Client: The target is a bacterial SbsA Ig-like domain-containing protein: MKTIYYAIFMLTVLNLTACIENDTQPPQVIQTTPKNGSTDVDPSLTKISVTFNESMKDGNWSWAYTTKNQFPEMTGQPTYSNNFTKNTLPVKLEANKTYEIWINSQTQTNFKDQAGNTAIPFKWVFKTK

The starting antibody Fv, with each chain numbered sequentially, is: VH: EVQLQQSGPELVKPGASVKVSCKASGYTSDKDLNYWVKQSHGKSLEWIGYIRGGPFSLSYNQKFKGKATLTVDKSSSTAFMHLNSLTSEDSAVYYCARNNKEDDVIEEYWGQGTSVTVSS VL: DIVLTQSPASLAVSLGQRATISCKASQSLFSLGKNLLNWYQQKPGQPPKLLIYAASTRASAIPARFSGSGSGTDFTLNIHPVQEEDAATYYCQQTVGGTYTFGGGTKLEIK

Predicted starting complex, target first:
């Protein structure tokens, strides 16, 4: 019965909205591209991305670092995709270089979910070949 | 001495876009926070959002998300605010401000303001 | 979002007397070991000028007659003794969580 399926879908969307208003759980990084810890990353890669376990608040992020020289050159602004779960940063990478990126830090906390909870700081390291 | 110079006044029609610039001269740091404030005639201050060029941090007032786009150009020490789809409600003076909130002592500098007038 | 409510909306104070301006926050502004509440002065045709940060610390070159106090949700700006040049609008601002909300402003007149 297609009508029952559509009604269940609409109720599910409404319930997710209500849960966001009471959500106190911080969002977490669940995937990175390049994968965290990779040591053979292609330096011609022009975009890097992180994926969170839930929908995030658009227009708010902190792509941070502790050592400026280990943060990649940005070639554009970050954008969200996949229903605000994936944030992509355009970059220019150098060969044979180790990068260390922080997704939030103690003082840079603008990655937030829809309820305003700040993402747990995540250390992301990879090396280009 | 740090000085912030904003671009000149704008008189535009509804539906147009404007890009306001805020150029810093003197000592600056890529850790400096650049934020923007709207003030309609005779009204209070409304923050729009902020952007920091390194580390890259961005935060918008949800009221202005979709209306304002903030960018920085590190090579020219210039912050930009783009306002789209202008209506008479967007007529205001817009200020840029710059500070370093990572020190115990706050140093904060303000631009002179940019008047944006949207008229038919 | 945090809402800041200033009171009064305006006041008139005699030269040499005390002006007291209140700012109340909808949530505690205590964060990262500090009360993240600032005070600004704005004169007509001019950008805002920072007076007080972290609730009670005077900004550089701000006269001692300006003082801030309070914590949590309740904050006060005092101006004593008021001088002619203090006629202006005063704003509180919170900076918790990377947001920069202003209060509605308080206009001070010298009578």
């Amino acid at each position: 019965m297609k009508t029952i399926y559509y009604a269940i879908f609409m109720l599910t969307v409404l319930n997710l909205t209500a849960c966001i208003e009471n959500d106190t759980q911080p969002p977490q990084v669940i995937q990175t591209t390049p994968k965290n810890g990779s040591t053979d990353v292609d330096p011609s890669l022009t975009k890097i991305s992180v994926t969170f376990n839930e929908s995030m608040k658009d227009g708010n992020w902190s792509w941070a670092y502790t050592t400026k020289n280990q943060f990649p050159e940005m070639t554009g602004q970050p954008t969200y995709s996949n229903n605000f779960t994936k944030n992509t940063l355009p970059v220019k990478l150098e060969a044979n270089k180790t990068y260390e990126i922080w997704i939030n830090s103690q003082t840079q906390t603008n990655f937030k979910d829809q309820a305003g909870n700040t993402a747990i700081p995540f250390k992301w390291v990879f090396k280009t070949k | 001495e740090v000085q912030l110079q904003q671009s000149g006044p704008e008189l535009v029609k509804p539906g147009a876009s404007v890009k306001v610039s805020c150029k810093a001269s003197g000592y600056t740091s890529d850790k400096d926070l650049n934020y923007w404030v709207k003030q309609s005639h005779g009204k209070s201050l409304e923050w729009i959002g902020y952007i920091r060029g390194g580390p890259f941090s961005l935060s918008y007032n949800q009221k202005f998300k979709g209306k304002a786009t903030l960018t920085v150009d590190k090579s020219s020490s210039t912050a930009f605010m783009h306002l789209n789809s202008l209506t008479s409600e967007d007529s205001a003076v817009y200020y840029c401000a710059r500070n370093n909130k990572e020190d115990d002592v706050i140093e904060e500098y303000w631009g002179q303001g940019t008047s944006v007038t949207v008229s038919s | 979002d945090i809402v800041l409510t200033q009171s009064p909306a305006s006041l008139a104070v005699s030269l040499g007397q005390r002006a007291t301006i209140s700012c109340k926050a909808s949530q505690s502004l205590f964060s990262l070991g500090k009360n993240l509440l600032n005070w600004y002065q704005q004169k007509p045709g001019q950008p805002p000028k920072l007076l007080i940060y972290a609730a009670s610390t005077r900004a550089s070159a701000i006269p001692a007659r300006f003082s801030g106090s309070g914590s949590g949700t309740d904050f006060t700006l005092n101006i004593h003794p008021v001088q002619e040049e203090d006629a202006a609008t005063y704003y509180c601002q919170q900076t918790v969580g990377g947001t920069y909300t202003f209060g509605g402003g308080t206009k001070l007149e010298i009578k």

Consultant: All structures and outcomes here are computed predictions, untested by experiment.

Client: Heavy Phe56 packs against target Trp61, Trp63, Met74 and Pro78, and pairs backbones with Trp63. Is Phe56Ala predicted to improve affinity?

Consultant: No, predicted affinity is poorer, so the starting design remains the parent. No reliable bound arrangement emerges. Removing the ring probably leaves this hydrophobic patch without enough support.

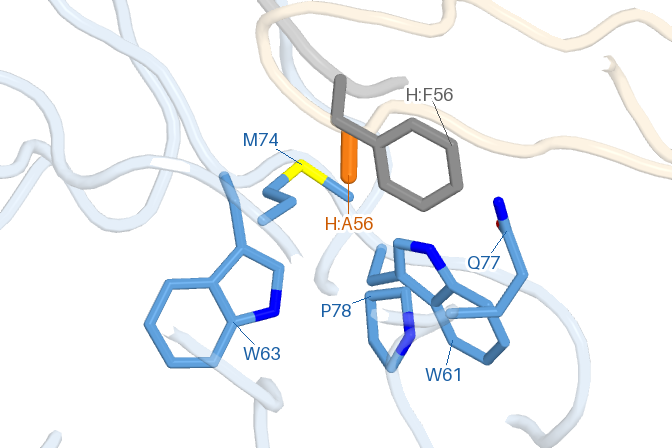
Heavy Phe56Ala near target Trp61, Trp63 and Met74, with the old side chain gray, the new orange and target residues blue. Dashes in these pictures mark polar contacts in a single prediction; the description keeps to bonds found in a majority of the models.

Client: Light Ser31 has no stable target contact. In the model, does Ser31Lys tighten or loosen the complex?

Consultant: It tightens the modelled complex and becomes the parent. Lysine finds no stable partner either, so contacts leave the gain unexplained.

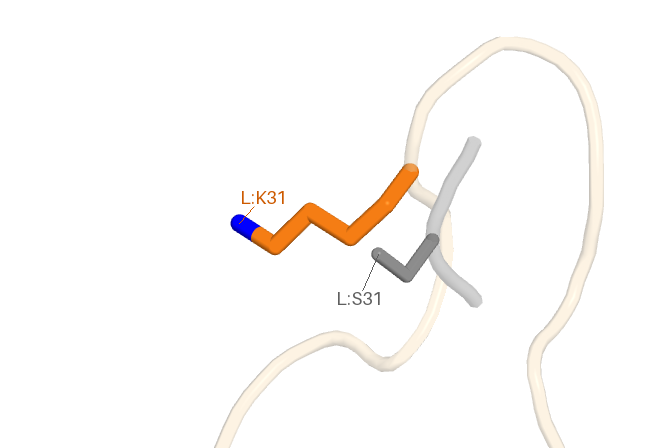
Light Ser31Lys, with no target residue close enough to draw.

Client: Heavy Arg52 now only grazes target Gln108, while heavy Gly53 and Asn99 lack lasting contacts. Assess Arg52Gln, Gly53His and Asn99Ser together.

Consultant: They are likely to gain affinity, and all are carried forward. Gln52 still grazes Gln108, His53 brushes target Met74, and Ser99 stays uninvolved. Such faint contacts explain little, and no single mutation can be credited.

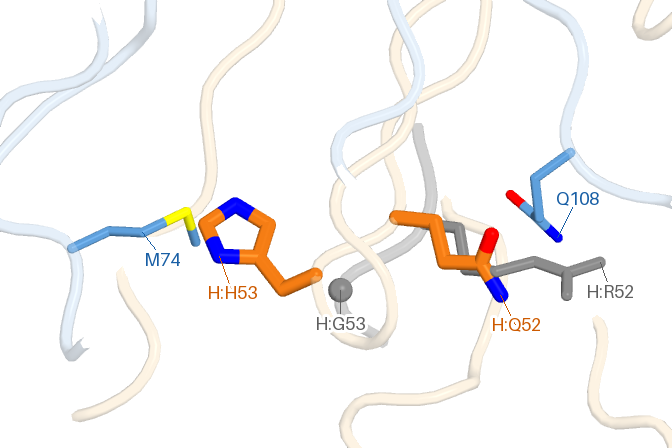
Heavy Arg52Gln and Gly53His with target Met74 and Gln108.

Client: Light Gly97 hydrogen-bonds through its backbone to target Lys112. Does Gly97Glu give better predicted affinity than the parent has?

Consultant: Yes, and it is kept. The backbone bond persists. A negative charge near the lysine may help, although no salt bridge appears.

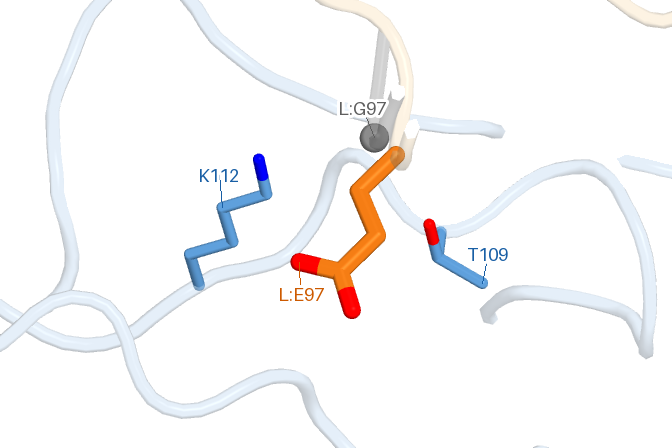
Light Gly97Glu with target Thr109 and Lys112.

Client: Heavy Phe56 still covers its hydrophobic patch, and light Leu32 rests against target Gln106. What do heavy Phe56Leu and light Leu32Phe do to the modelled complex?

Consultant: They loosen it greatly, so the parent stays. Light Phe32 still meets Gln106. Heavy Leu56 keeps the backbone bond and most of the packing but loses target Trp61, and heavy Ser57 stops packing against target Ser62. The poorer coverage may matter, but either mutation could be responsible.

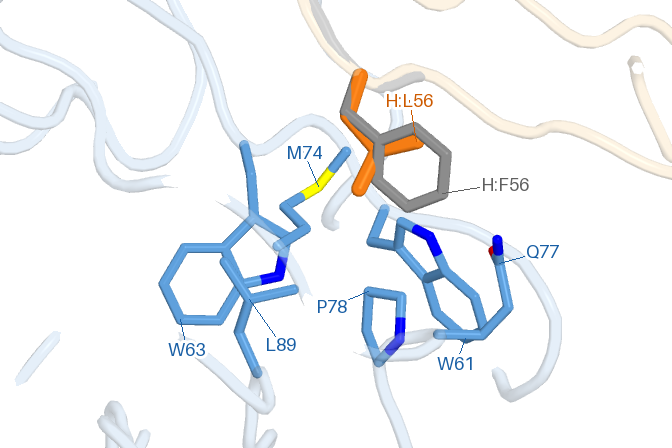
Heavy Phe56Leu with target Trp61, Trp63, Met74 and Pro78.

Client: Heavy Gly54 just brushes target Tyr65. Is Gly54Leu likely to gain or lose affinity?

Consultant: It is likely to lose affinity and is set aside. Leucine does pack against target Tyr65 and Lys68, but the loop, as it stands, may accommodate that bulk poorly.

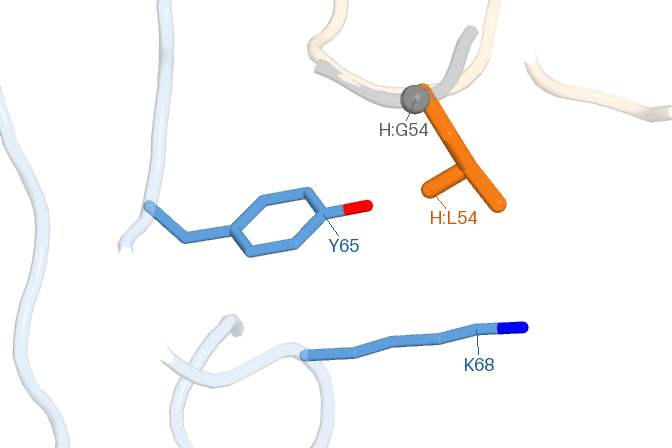
Heavy Gly54Leu with target Tyr65 and Lys68.

Client: Heavy Leu58 packs against target Gly59 and Trp61, and its backbone bonds to Trp61 and Asn110. Does Leu58Phe improve predicted affinity?

Consultant: No, predicted affinity is much poorer, and the parent stands. Phenylalanine retains the backbone bonds and Trp61 packing but trades Gly59 for target Gln77, while heavy Ser57 gains a bond to Asn110. Leucine's shape apparently fits better than a flat ring.

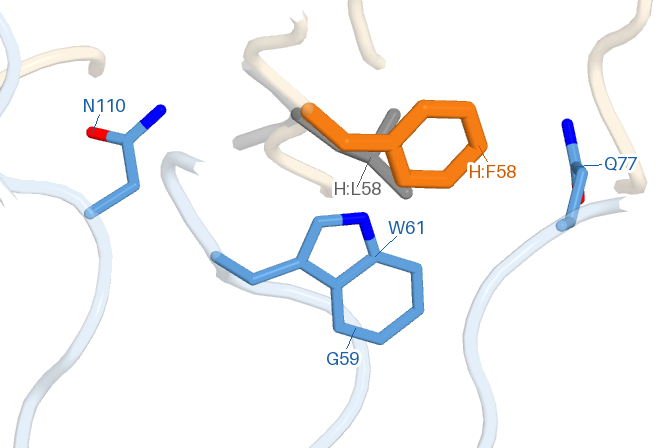
Heavy Leu58Phe with target Gly59, Trp61, Gln77 and Asn110.

Client: Heavy Gly54 still skims target Tyr65, and heavy Phe56 lies against Trp61, Trp63, Met74 and Pro78. Do Gly54Leu and Phe56Ala together tighten or loosen the modelled complex?

Consultant: They tighten it, giving a new parent, although each did worse alone. Leu54 now packs against target Tyr65 and Phe71. Ala56 keeps the Trp63 backbone bond but packs only against Met74, and heavy Ser57 loses its packing against target Ser62. Removing the ring may let the loop settle so that leucine reaches Phe71, replacing one hydrophobic anchor with another. Phe56Ala was tried alone on an earlier parent, though, so the intervening mutations could also matter.

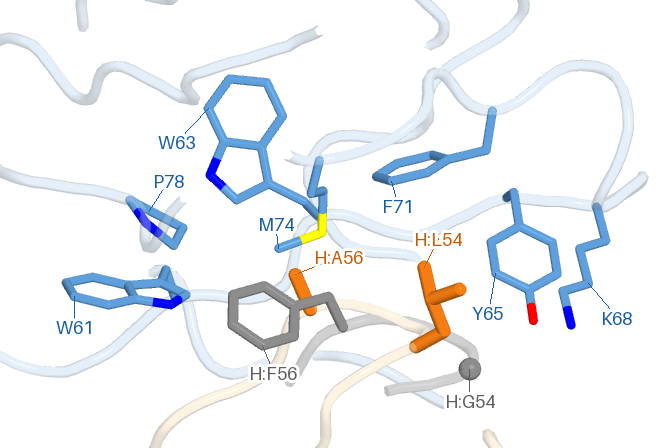
Heavy Gly54Leu and Phe56Ala with target Trp63, Tyr65, Phe71 and Met74.

Client: Heavy Ile51 and His53 lightly touch target Gln77 and Met74, respectively, and light Glu97 has its backbone bond to Lys112. Assess heavy Ile51Phe and His53Leu with light Glu97Asn.

Consultant: They are likely to lose considerable affinity, and none is kept. Phe51 has no stable target contact, Leu53 still brushes Met74, and Asn97 keeps the backbone bond. Lost charge or a loop disturbed by the ring might contribute, but the contacts cannot settle it.

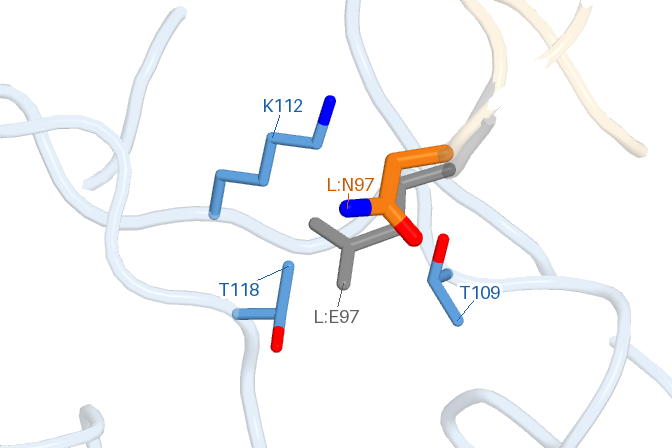
Light Glu97Asn with target Thr109, Lys112 and Thr118.

Client: Heavy Leu58 sits against target Gly59 and Trp61, and light Leu32 against Gln106. Are heavy Leu58Ile and light Leu32Ser predicted to improve on the parent?

Consultant: No, predicted affinity is far poorer, so both are dropped. Ile58 keeps its backbone bonds and Trp61 packing but shifts from Gly59 to target Asn60, and light Ser32 loses Gln106. Heavy Ser57 adds contacts with target Ser62 and Asn110. Either isoleucine's different branching or the lost light-chain packing could explain the decline.

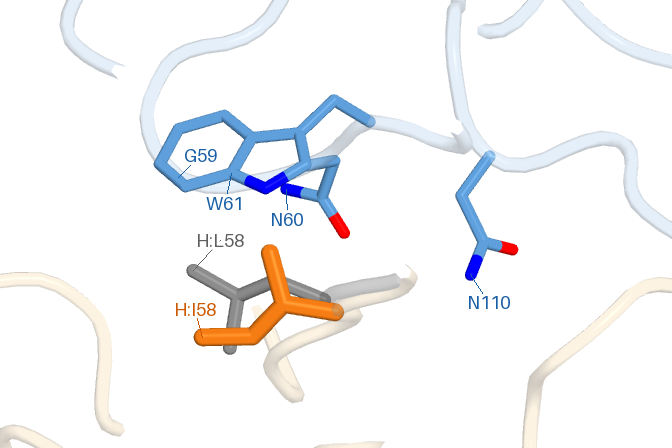
Heavy Leu58Ile with target Gly59, Asn60, Trp61 and Asn110.

Client: Heavy Leu54 packs against target Tyr65 and Phe71, and heavy Leu58 against Gly59 and Trp61. How does the modelled complex respond to Leu54Ala with Leu58Val?

Consultant: It loosens sharply, and the parent is retained. Ala54 only grazes target Tyr65 and Lys68, while Val58 keeps Trp61 and its backbone bonds but misses Gly59. Heavy Ser57 and Gln62 gain contacts, apparently too little to offset shortening both hydrophobic side chains.

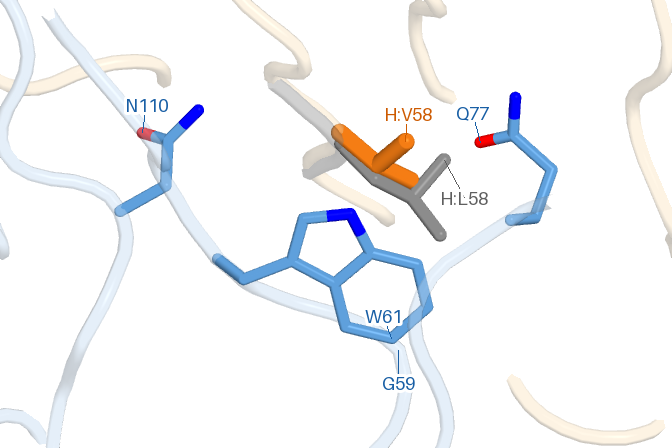
Heavy Leu58Val with target Gly59, Trp61, Gln77 and Asn110.

Client: Heavy Pro55 packs against target Ala64, Tyr65 and Gln108, heavy Leu58 against Gly59 and Trp61, and heavy Ser59 hydrogen-bonds to Asn60. Assess Pro55Ser, Leu58Ser and Ser59Asp together.

Consultant: A large loss of affinity is likely, so the parent stays. The variant has no dependable docked position. Losing proline's rigidity and leucine's packing while adding a charge plausibly undermines the loop, though the effects cannot be separated.

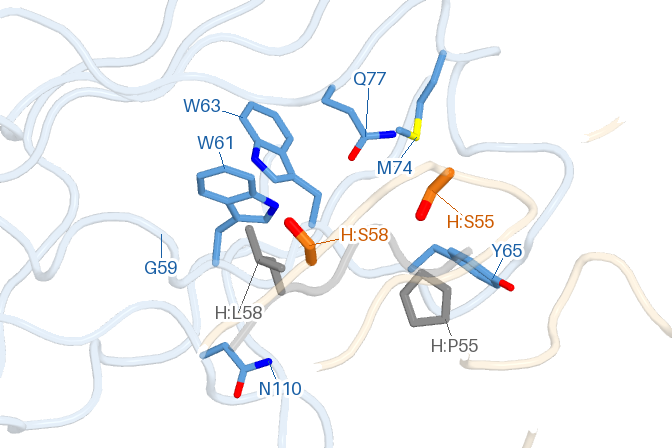
Heavy Pro55Ser and Leu58Ser, overlaid on the parent's pose, with target Gly59, Trp61 and Tyr65.

Client: Light Val96 makes no lasting target contact. Does Val96Tyr give better predicted affinity?

Consultant: Yes, and it becomes the parent. Tyrosine makes no lasting contact either, but light Lys31 now bonds to the backbone of target Gln106, and heavy Gln62 packs against target Lys57. The benefit may be indirect, through repositioned loops.

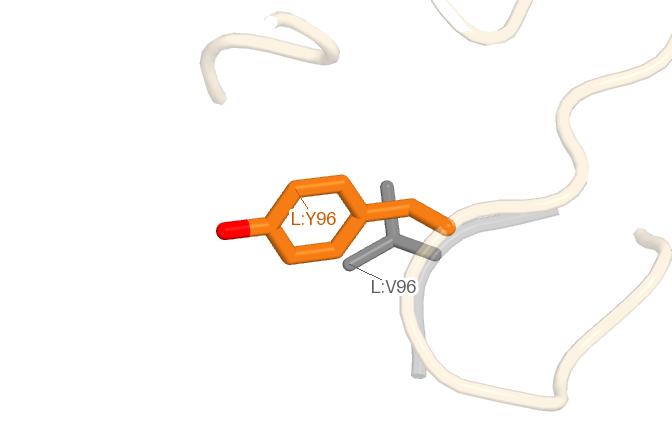
Light Val96Tyr, with no target residue near enough to show.

Client: Light Glu97 bonds through its backbone to target Lys112, and light Gly98 skims Thr109 and Asn110. Do Glu97Pro and Gly98Asp tighten or loosen the modelled complex?

Consultant: They loosen it markedly and are discarded. Asp98 hydrogen-bonds to Thr109 and packs against Asn110, and heavy Ser59 gains a bond to Asn110. However, Pro97 loses the Lys112 bond. Bonds also disappear from heavy Leu58 to Asn110, heavy Tyr60 to target Asn60, and light Lys31 to target Gln106. The pair probably distorts the loop and disturbs its neighbours.

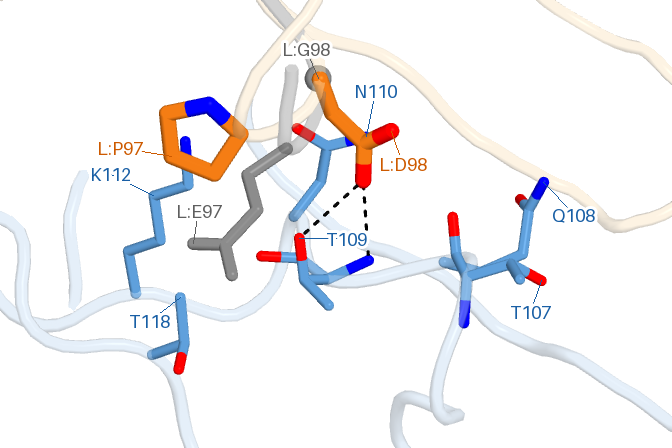
Light Glu97Pro and Gly98Asp with target Thr109, Asn110 and Lys112.

Client: Which design is best overall?

Consultant: The current parent, predicted to bind far better than the start, with a confidently modelled interface. It carries heavy Arg52Gln, Gly53His, Gly54Leu, Phe56Ala and Asn99Ser, plus light Ser31Lys, Val96Tyr and Gly97Glu.

Its sequence is: VH: EVQLQQSGPELVKPGASVKVSCKASGYTSDKDLNYWVKQSHGKSLEWIGYIQHLPASLSYNQKFKGKATLTVDKSSSTAFMHLNSLTSEDSAVYYCARSNKEDDVIEEYWGQGTSVTVSS VL: DIVLTQSPASLAVSLGQRATISCKASQSLFKLGKNLLNWYQQKPGQPPKLLIYAASTRASAIPARFSGSGSGTDFTLNIHPVQEEDAATYYCQQTYEGTYTFGGGTKLEIK

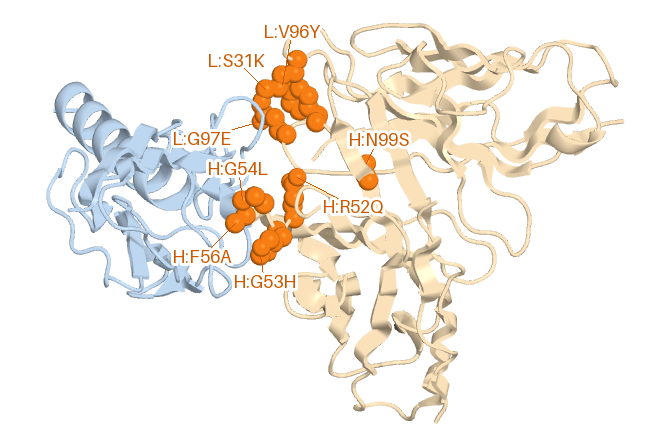
The final complex, with the target pale blue, the binder pale orange and side chains changed from the start as orange spheres.

Client: What does this target want from a binder?

Consultant: The predictions favor a heavy CDR-H2 loop whose positions 56 and 58 pair backbones with target Trp63 and Trp61. They favor heavy Leu58 against Gly59 and Trp61, Pro55 against Ala64 and Tyr65, and Leu54 against Tyr65, Lys68 and Phe71, provided position 56 is small. Around this core, heavy Tyr50 and Ser57 hydrogen-bond to target Asn110, Ser62 and Gln108, and heavy Lys65 forms a salt bridge with target Asp58.

In the light chain, they favor Lys31 and Leu32 beside target Gln106, Glu97 near target Lys112, and Tyr96 in an apparently supporting role.

They disfavor pairing heavy Leu54 with Phe56, and the light Pro97 and Asp98 combination. Every variant replacing heavy Leu58 also fares far worse, though only phenylalanine is tried alone. Extra contacts by themselves do not ensure better predicted affinity.